Mutating a minibinder against the sigma factor SigE

The target is the ECF RNA polymerase sigma factor SigE, from Eubacteriales.

Target sequence: MTEAEFLPLFDQYRPMVYGLALSYTRSPQDAEDVCQEVFLTLLEKPPAPGKERPWLARVAVNRCRDLLTSPWRRRRENDDTALERLTFETPEEAGLFAALGALSPDSRALLHLRYYEGFTVAELARQFRTTAPALSARLYRAKQQLRKKLEELSYEEALSEDF

Starting binder sequence: MNRVRRTYLKLYAGILAAMIEDAARYTRAYADASRDPRFSPEDRERFARKAERFARARERTTRAYRRVRRRL

Modelled complex:
Amino acid sequence: MTEAEFLPLFDQYRPMVYGLALSYTRSPQDAEDVCQEVFLTLLEKPPAPGKERPWLARVAVNRCRDLLTSPWRRRRENDDTALERLTFETPEEAGLFAALGALSPDSRALLHLRYYEGFTVAELARQFRTTAPALSARLYRAKQQLRKKLEELSYEEALSEDF
Amino acid sequence: MNRVRRTYLKLYAGILAAMIEDAARYTRAYADASRDPRFSPEDRERFARKAERFARARERTTRAYRRVRRRL
Repeated sequence: MTEAEFLPLFDQYRPMVYGLALSYTRSPQDAEDVCQEVFLTLLEKPPAPGKERPWLARVAVNRCRDLLTSPWRRRRENDDTALERLTFETPEEAGLFAALGALSPDSRALLHLRYYEGFTVAELARQFRTTAPALSARLYRAKQQLRKKLEELSYEEALSEDF
Repeated sequence: MNRVRRTYLKLYAGILAAMIEDAARYTRAYADASRDPRFSPEDRERFARKAERFARARERTTRAYRRVRRRL
């Protein structure tokens, strides 16, 4: 694609791709690396016009998965600990970060896409080649896991369970 | 506040908002069922207890949500 086509898309979607990769990998350095690779892919092998947002989200998740399973790249929960200590202002904020870290990377990505980026259940089901009921069940279970982990860590006022 | 922290606080706020909506929906459903004479008295009492538990969950989750929003 041309520079005139690429630059507006980069400016529009870079924050989404970075934030999604950050949620998945829990590493600012890895998130930058994923972001660079995703936008190189957009430049070289773009999707159909008007399909960029869901395509970028899928490519970003796939690159994150490849990164975290590669023996030649990063994989470390240790980066989570360092980031936590340097970034968060209160034990409650650090507790949230730790609780999200206990979820699988795929669950973190689903929560991020649904509740931070505002993708619908239908959009996500299509993107991840599953049914809307199956995706809704995964989102519900991820929220339940998060609630239980927050209660276990006791880093903020406990939420009553009954979900 | 830095970009990483802001991202995680916004994500948490979005998740809490969804949990509030879930709790509100269940509170209404069980409260309505607890007043429906087509159910046995035992079932209506069980539904009333469920409605109360979801109402408390909604209140606690709403307080957490407001704390997070004030930090943003």

Every structure and outcome here comes from computation, and none was measured in the lab.

Design 1. The first mutation put serine in place of Ala18, which sat on the binder's first helix against the target's Tyr115. In the computational screen, it was predicted to strengthen binding. Serine kept that packing and added hydrogen bonds to the target's Tyr115 and Lys143, while the binder's Ile15 also reached Lys143. A hydroxyl probably suits this spot because it serves both polar neighbors while adding little bulk. This design became the current lead.

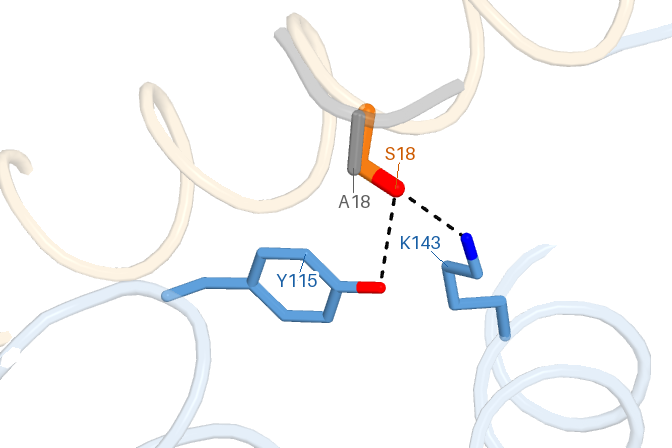
Serine in place of Ala18 beside the target's Tyr115 and Lys143, with the old side chain gray, the new one orange and target residues blue. Each close-up shows one of several predicted models, with close polar atoms joined by dashes; the text follows the consensus of the predictions, so the two can differ.

Design 2. Asparagine went in place of Leu9, a first-helix residue resting on the target's Glu93. The modelled outcome was a less stable complex. Asparagine hydrogen-bonded to Glu93 and the binder's Leu11 picked up the target's Tyr115, but the binder's Val4 and Arg5 lost contact with Thr87 and Phe88, respectively. The binder's Tyr8 also lost its hydrogen bond to the backbone of the target's Leu22. The new bond apparently did not repay this loosening, and Leu9 stayed.

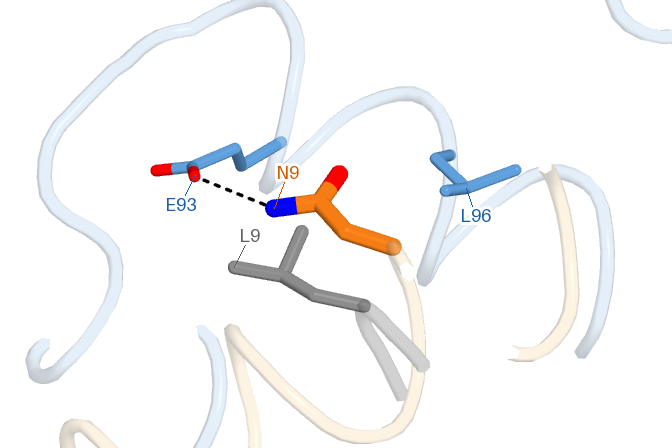
Asparagine in place of Leu9, with the target's Glu93 and Leu96.

Design 3. Next came tyrosine in place of Ile15, which lay on the first helix among the target's Leu111, Tyr115, Lys143 and Leu146. The computed result was far weaker binding. No reliable bound structure emerged, so there were no new contacts to read. A large ring with a polar tip may simply not fit this mostly hydrophobic pocket. The mutation was dropped.

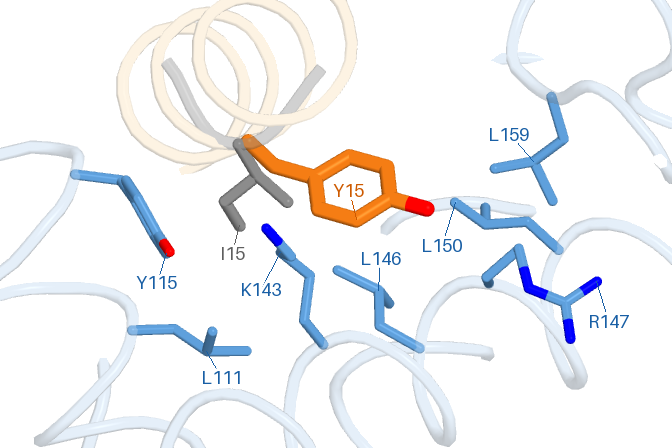
Tyrosine in place of Ile15, with target residues including Leu111, Tyr115, Lys143 and Leu146.

Design 4. Glutamine was tried in place of Tyr8, whose ring packed against the target's Leu22, Phe88, Phe97 and Leu100 and whose hydroxyl bonded to the Leu22 backbone. The screen predicted that this would greatly weaken binding. Glutamine still touched the phenylalanines, but lost the leucines and the hydrogen bond. A slim, polar side chain is probably a poor filler for so greasy a cavity, and the current lead kept Tyr8.

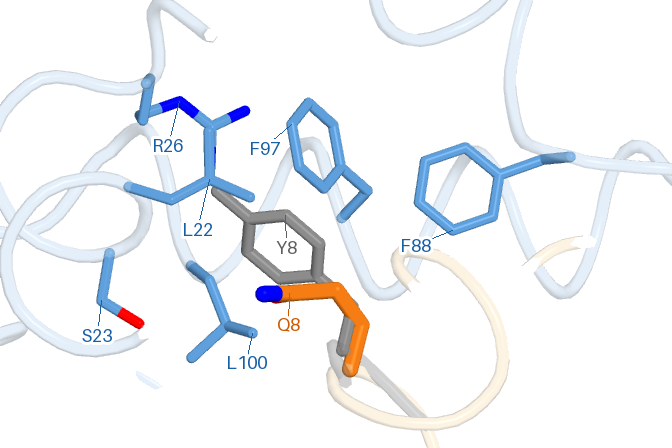
Glutamine in place of Tyr8, with target residues including Leu22, Phe88, Phe97 and Leu100.

Design 5. This design had leucine in place of Ile15, the residue nestled against the target's Leu111, Tyr115, Lys143 and Leu146. The prediction was a severely destabilized complex, with no trustworthy binding position. Leucine matches isoleucine in size and is similarly hydrophobic, but branches farther from the backbone. Together with the tyrosine result, this suggests a pocket that is particular about shape. Ile15 remained.

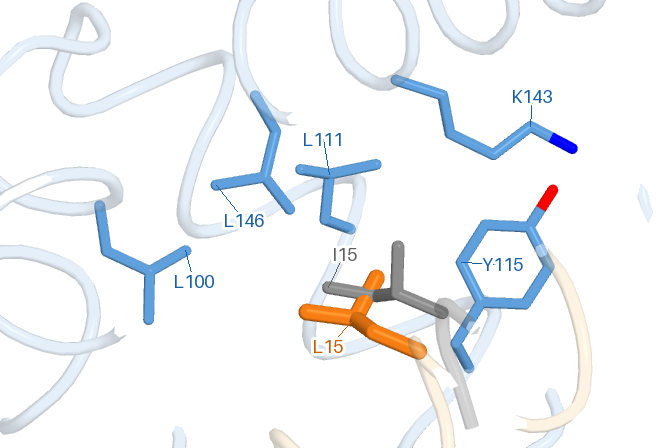
Leucine in place of Ile15, with the target's Leu100, Leu111, Tyr115, Lys143 and Leu146.

Design 6. Tryptophan went in place of Arg5, which packed on the target's Phe88 and Glu89 near the start of the first helix and formed salt bridges with Glu89 and Glu93. Computed binding was much weaker, and the binder could not be placed with confidence. Trading a flexible positive side chain for a bulky neutral ring presumably forfeited the attraction to this acidic patch. Arg5 was retained.

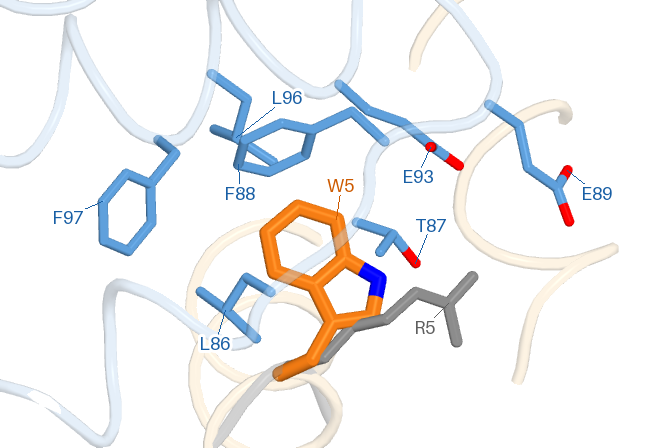
Tryptophan in place of Arg5, with target residues including Phe88, Glu89 and Glu93.

Design 7. The mutation here was arginine in place of Leu11, a first-helix residue lying against the target's His112 and Tyr116. In the screen, it was predicted to weaken binding sharply. The model gave no dependable arrangement of the complex, but a plausible explanation is the cost of burying a long, charged side chain where leucine had covered the rings. The current lead was unchanged.

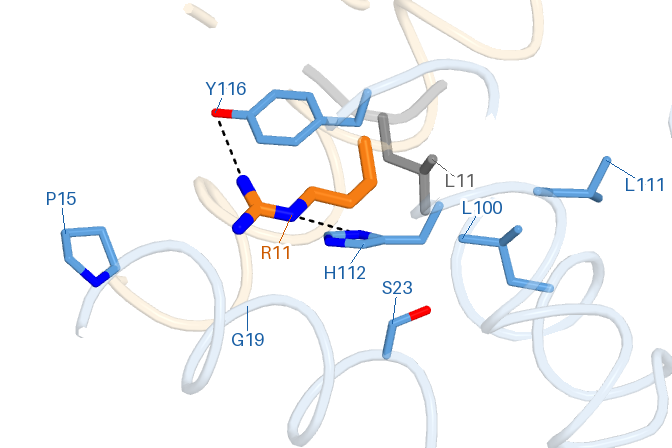
Arginine in place of Leu11, with target residues including His112 and Tyr116.

Design 8. Valine was put in place of Thr7, a first-helix residue that touched the target's Tyr116 in the current lead. The modelled outcome was a more stable complex. Valine held on to Tyr116 and also packed against the target's Leu22. It has nearly the shape of threonine, with a methyl where the hydroxyl was, so the gain probably came from matching nonpolar surroundings. Val7 joined Ser18 in the new lead.

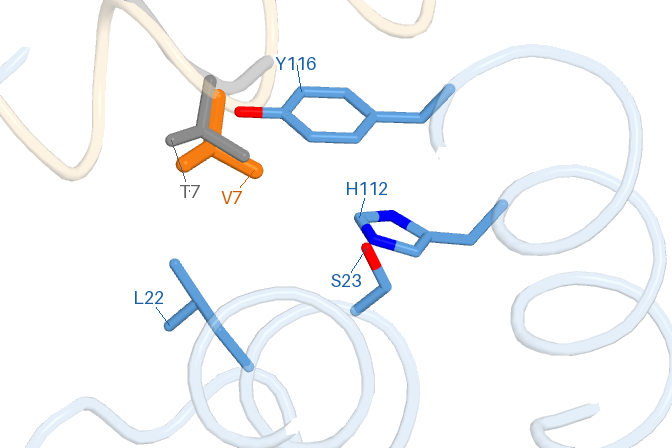
Valine in place of Thr7, with the target's Leu22, Ser23, His112 and Tyr116.

Design 9. On the second helix, tryptophan went in place of Ala57, which had no consistent contact with the target. Computed binding was essentially unaltered. The ring reached the target's Arg147, while the binder's Arg71 stopped packing on the target's Glu93. The added contact may have been too peripheral to matter, or offset by that loss, and the mutation was not kept.

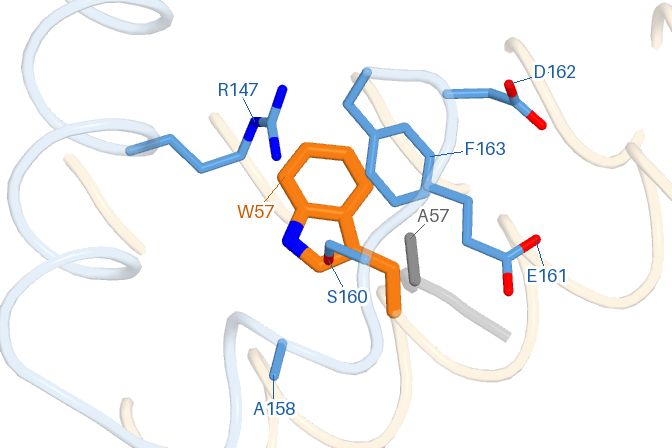
Tryptophan in place of Ala57, with target residues including Arg147, Asp162 and Phe163.

Design 10. Proline was tried in place of Tyr8, the ring then sitting among the target's Leu22, Phe88, Phe97 and Leu100. The screen predicted a large loss of binding and found no convincing bound structure. Like glutamine, proline probably cannot fill the space the ring occupied. It also lacks the backbone amide hydrogen that helps hold a helix together. Tyr8 stayed.

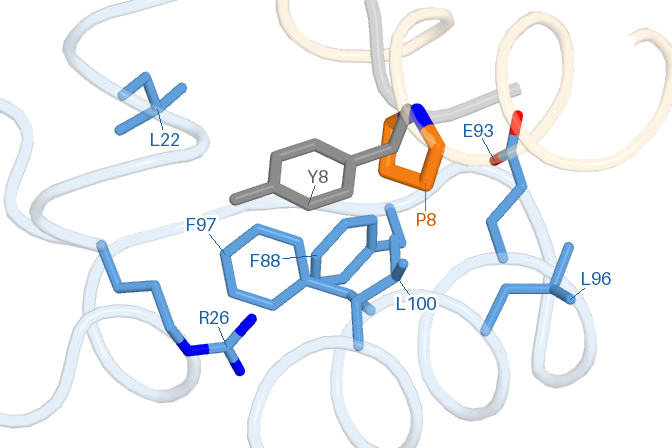
Proline in place of Tyr8, with target residues including Leu22, Phe88, Phe97 and Leu100.

Design 11. Phenylalanine went in place of Tyr26, farther along the first helix, where it leaned on the target's Tyr140. The predicted stability of the complex was about the same. Phenylalanine made the same contact, which suggests that the hydroxyl contributed little. With nothing gained, the current lead kept its tyrosine.

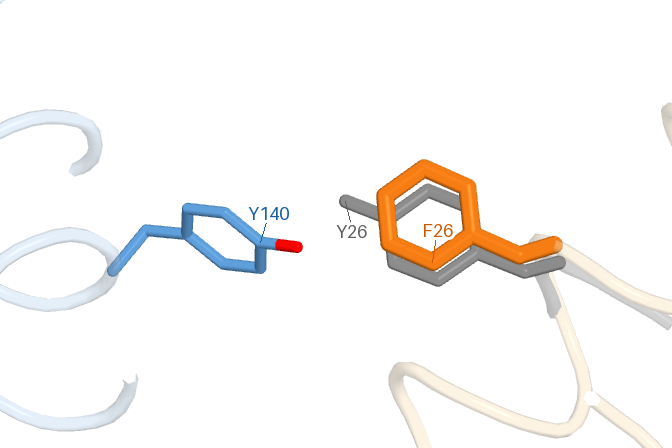
Phenylalanine in place of Tyr26, with the target's Tyr140.

Design 12. This design put tyrosine in place of Ala57, the second-helix residue with no lasting hold on the target. The calculation gave roughly unaltered binding. Tyrosine packed on the target's Arg147, as tryptophan had, and this time the binder's Arg71 lost its salt bridge to the target's Glu92. The position seems to accept aromatic rings without a net reward, so Ala57 remained.

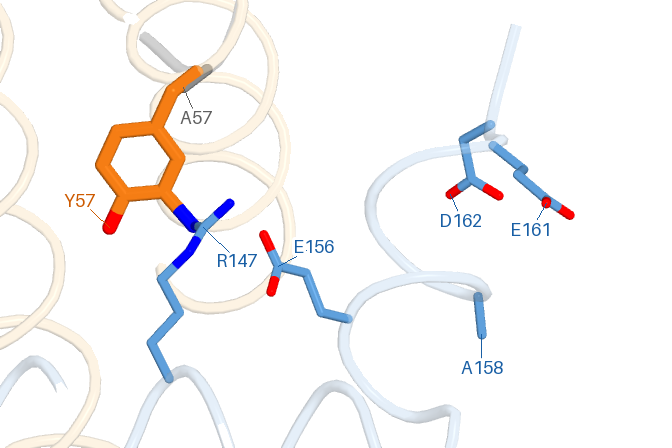
Tyrosine in place of Ala57, with target residues including Arg147, Glu161 and Asp162.

Design 13. Isoleucine went in place of Val7, which lay against the target's Leu22 and Tyr116. In the screen, this was predicted to strengthen binding. Isoleucine preserved those contacts and extended to the target's Tyr18 and Gly19. The progression from threonine through valine to isoleucine suggests a nonpolar recess with room for an extra carbon. This design took over as the current lead.

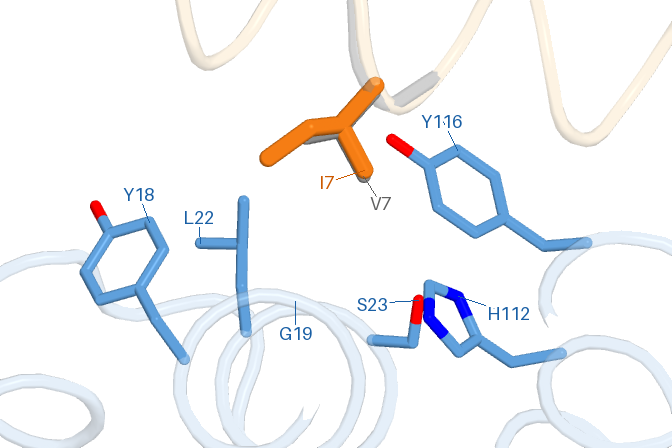
Isoleucine in place of Val7, with target residues including Tyr18, Gly19, Leu22 and Tyr116.

Design 14. Leucine was tried in place of Ala64, a second-helix residue that made no regular contact with the target. The modelled outcome was a stabilized complex. Leucine only grazed the target's Glu92 and Leu96, which hardly explains the result. However, the binder's Tyr12 gained a hydrogen bond to the Leu96 backbone and packing against the target's Leu100 and Leu146, while the binder's Leu9 let go of Glu93. Leucine may have helped indirectly by seating Tyr12 more deeply, and it was carried forward.

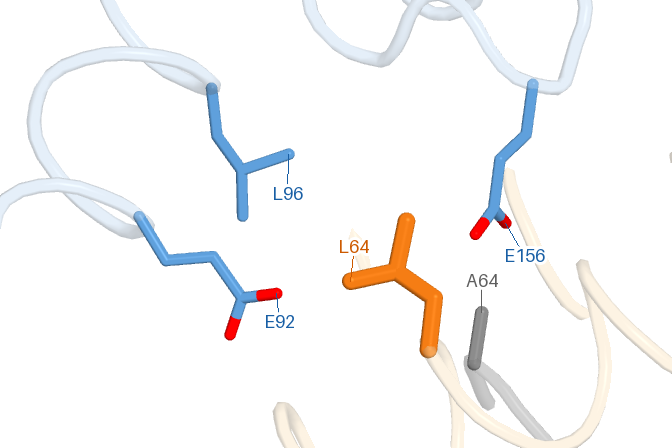
Leucine in place of Ala64, with the target's Glu92, Leu96 and Glu156.

Design 15. Lysine went in place of Ser18, which packed on the target's Tyr115 and hydrogen-bonded to both Tyr115 and Lys143. Computed binding was far weaker, and the position of the binder became uncertain. Where alanine had fitted and serine had done better, lysine probably brought too much length, along with a positive charge beside the target's own Lys143. Ser18 was kept.

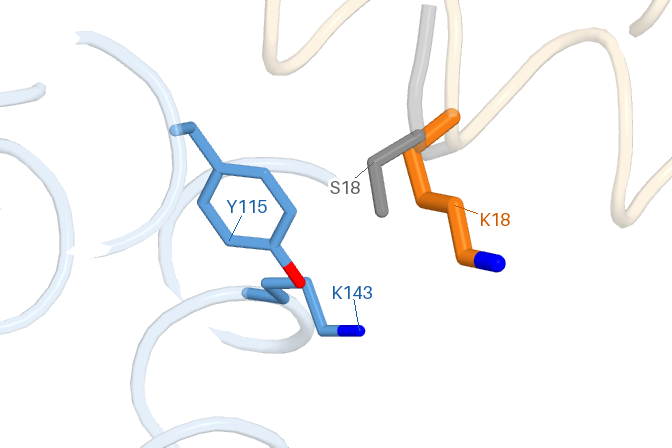
Lysine in place of Ser18, with the target's Tyr115 and Lys143.

Design 16. Histidine was put in place of Leu64, which brushed the target's Glu92 and Leu96. The screen predicted that this would weaken binding. Histidine lightly touched Glu92 and Ser154, and the binder's Tyr12 lost the contacts it had gained with leucine. The binder's Tyr8 bonded to the target's Leu22 backbone again, Leu9 returned to Glu93, and Arg60 formed a salt bridge with the target's Glu151, but these evidently did not compensate. The reversal supports the idea that leucine acted through Tyr12, and Leu64 stayed.

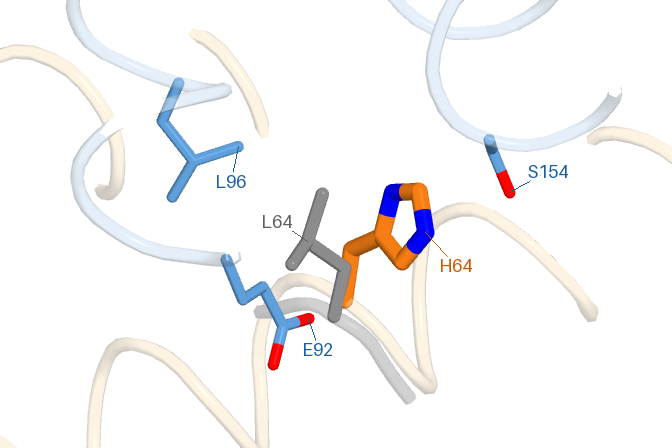
Histidine in place of Leu64, with the target's Glu92, Leu96 and Ser154.

The best overall was design 14, carrying Ile7, Ser18 and Leu64. It was predicted to bind far better than the starting binder, with a confidently modelled interface.

Final binder sequence: MNRVRRIYLKLYAGILASMIEDAARYTRAYADASRDPRFSPEDRERFARKAERFARARERTTRLYRRVRRRL

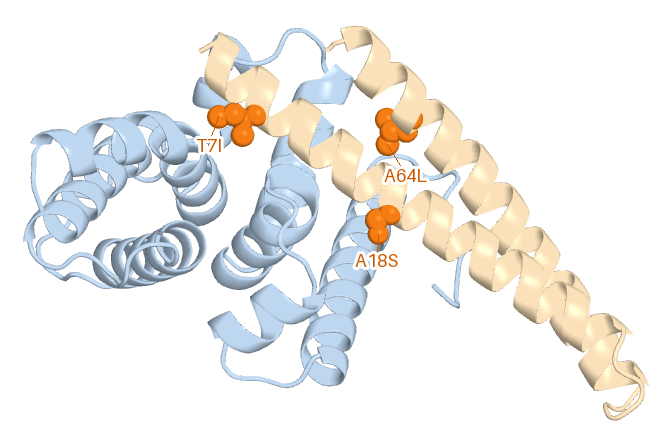
The whole final complex, with the target pale blue, the binder pale orange and the side chains that differ from the start as orange spheres.

For SigE, the predictions favor a closely fitted hydrophobic stripe along the binder's first helix. That means isoleucine at position 7 against the target's Leu22 and Tyr116, tyrosine at 8 beside Phe88 and Phe97, leucine at 11 on His112 and Tyr116, and isoleucine at 15 against Leu111, Tyr115 and Leu146. The binder's Tyr12 was never mutated but appears to matter too, perhaps helped by leucine at 64.

Around that stripe, the models favor arginine at 5 facing the target's Glu89 and Glu93, and a small hydroxyl at 18 for Tyr115 and Lys143. The binder's Asp22 also pairs with Lys143, and its Arg67 and Arg71 with Glu92, though these went untested. Aromatic rings at 57 and removal of the hydroxyl at 26 offered no predicted gain. The predictions argue against polar replacements at 8, 9 or 64, proline at 8, tryptophan at 5, long positive side chains at 11 or 18, and reshaping Ile15, even to leucine.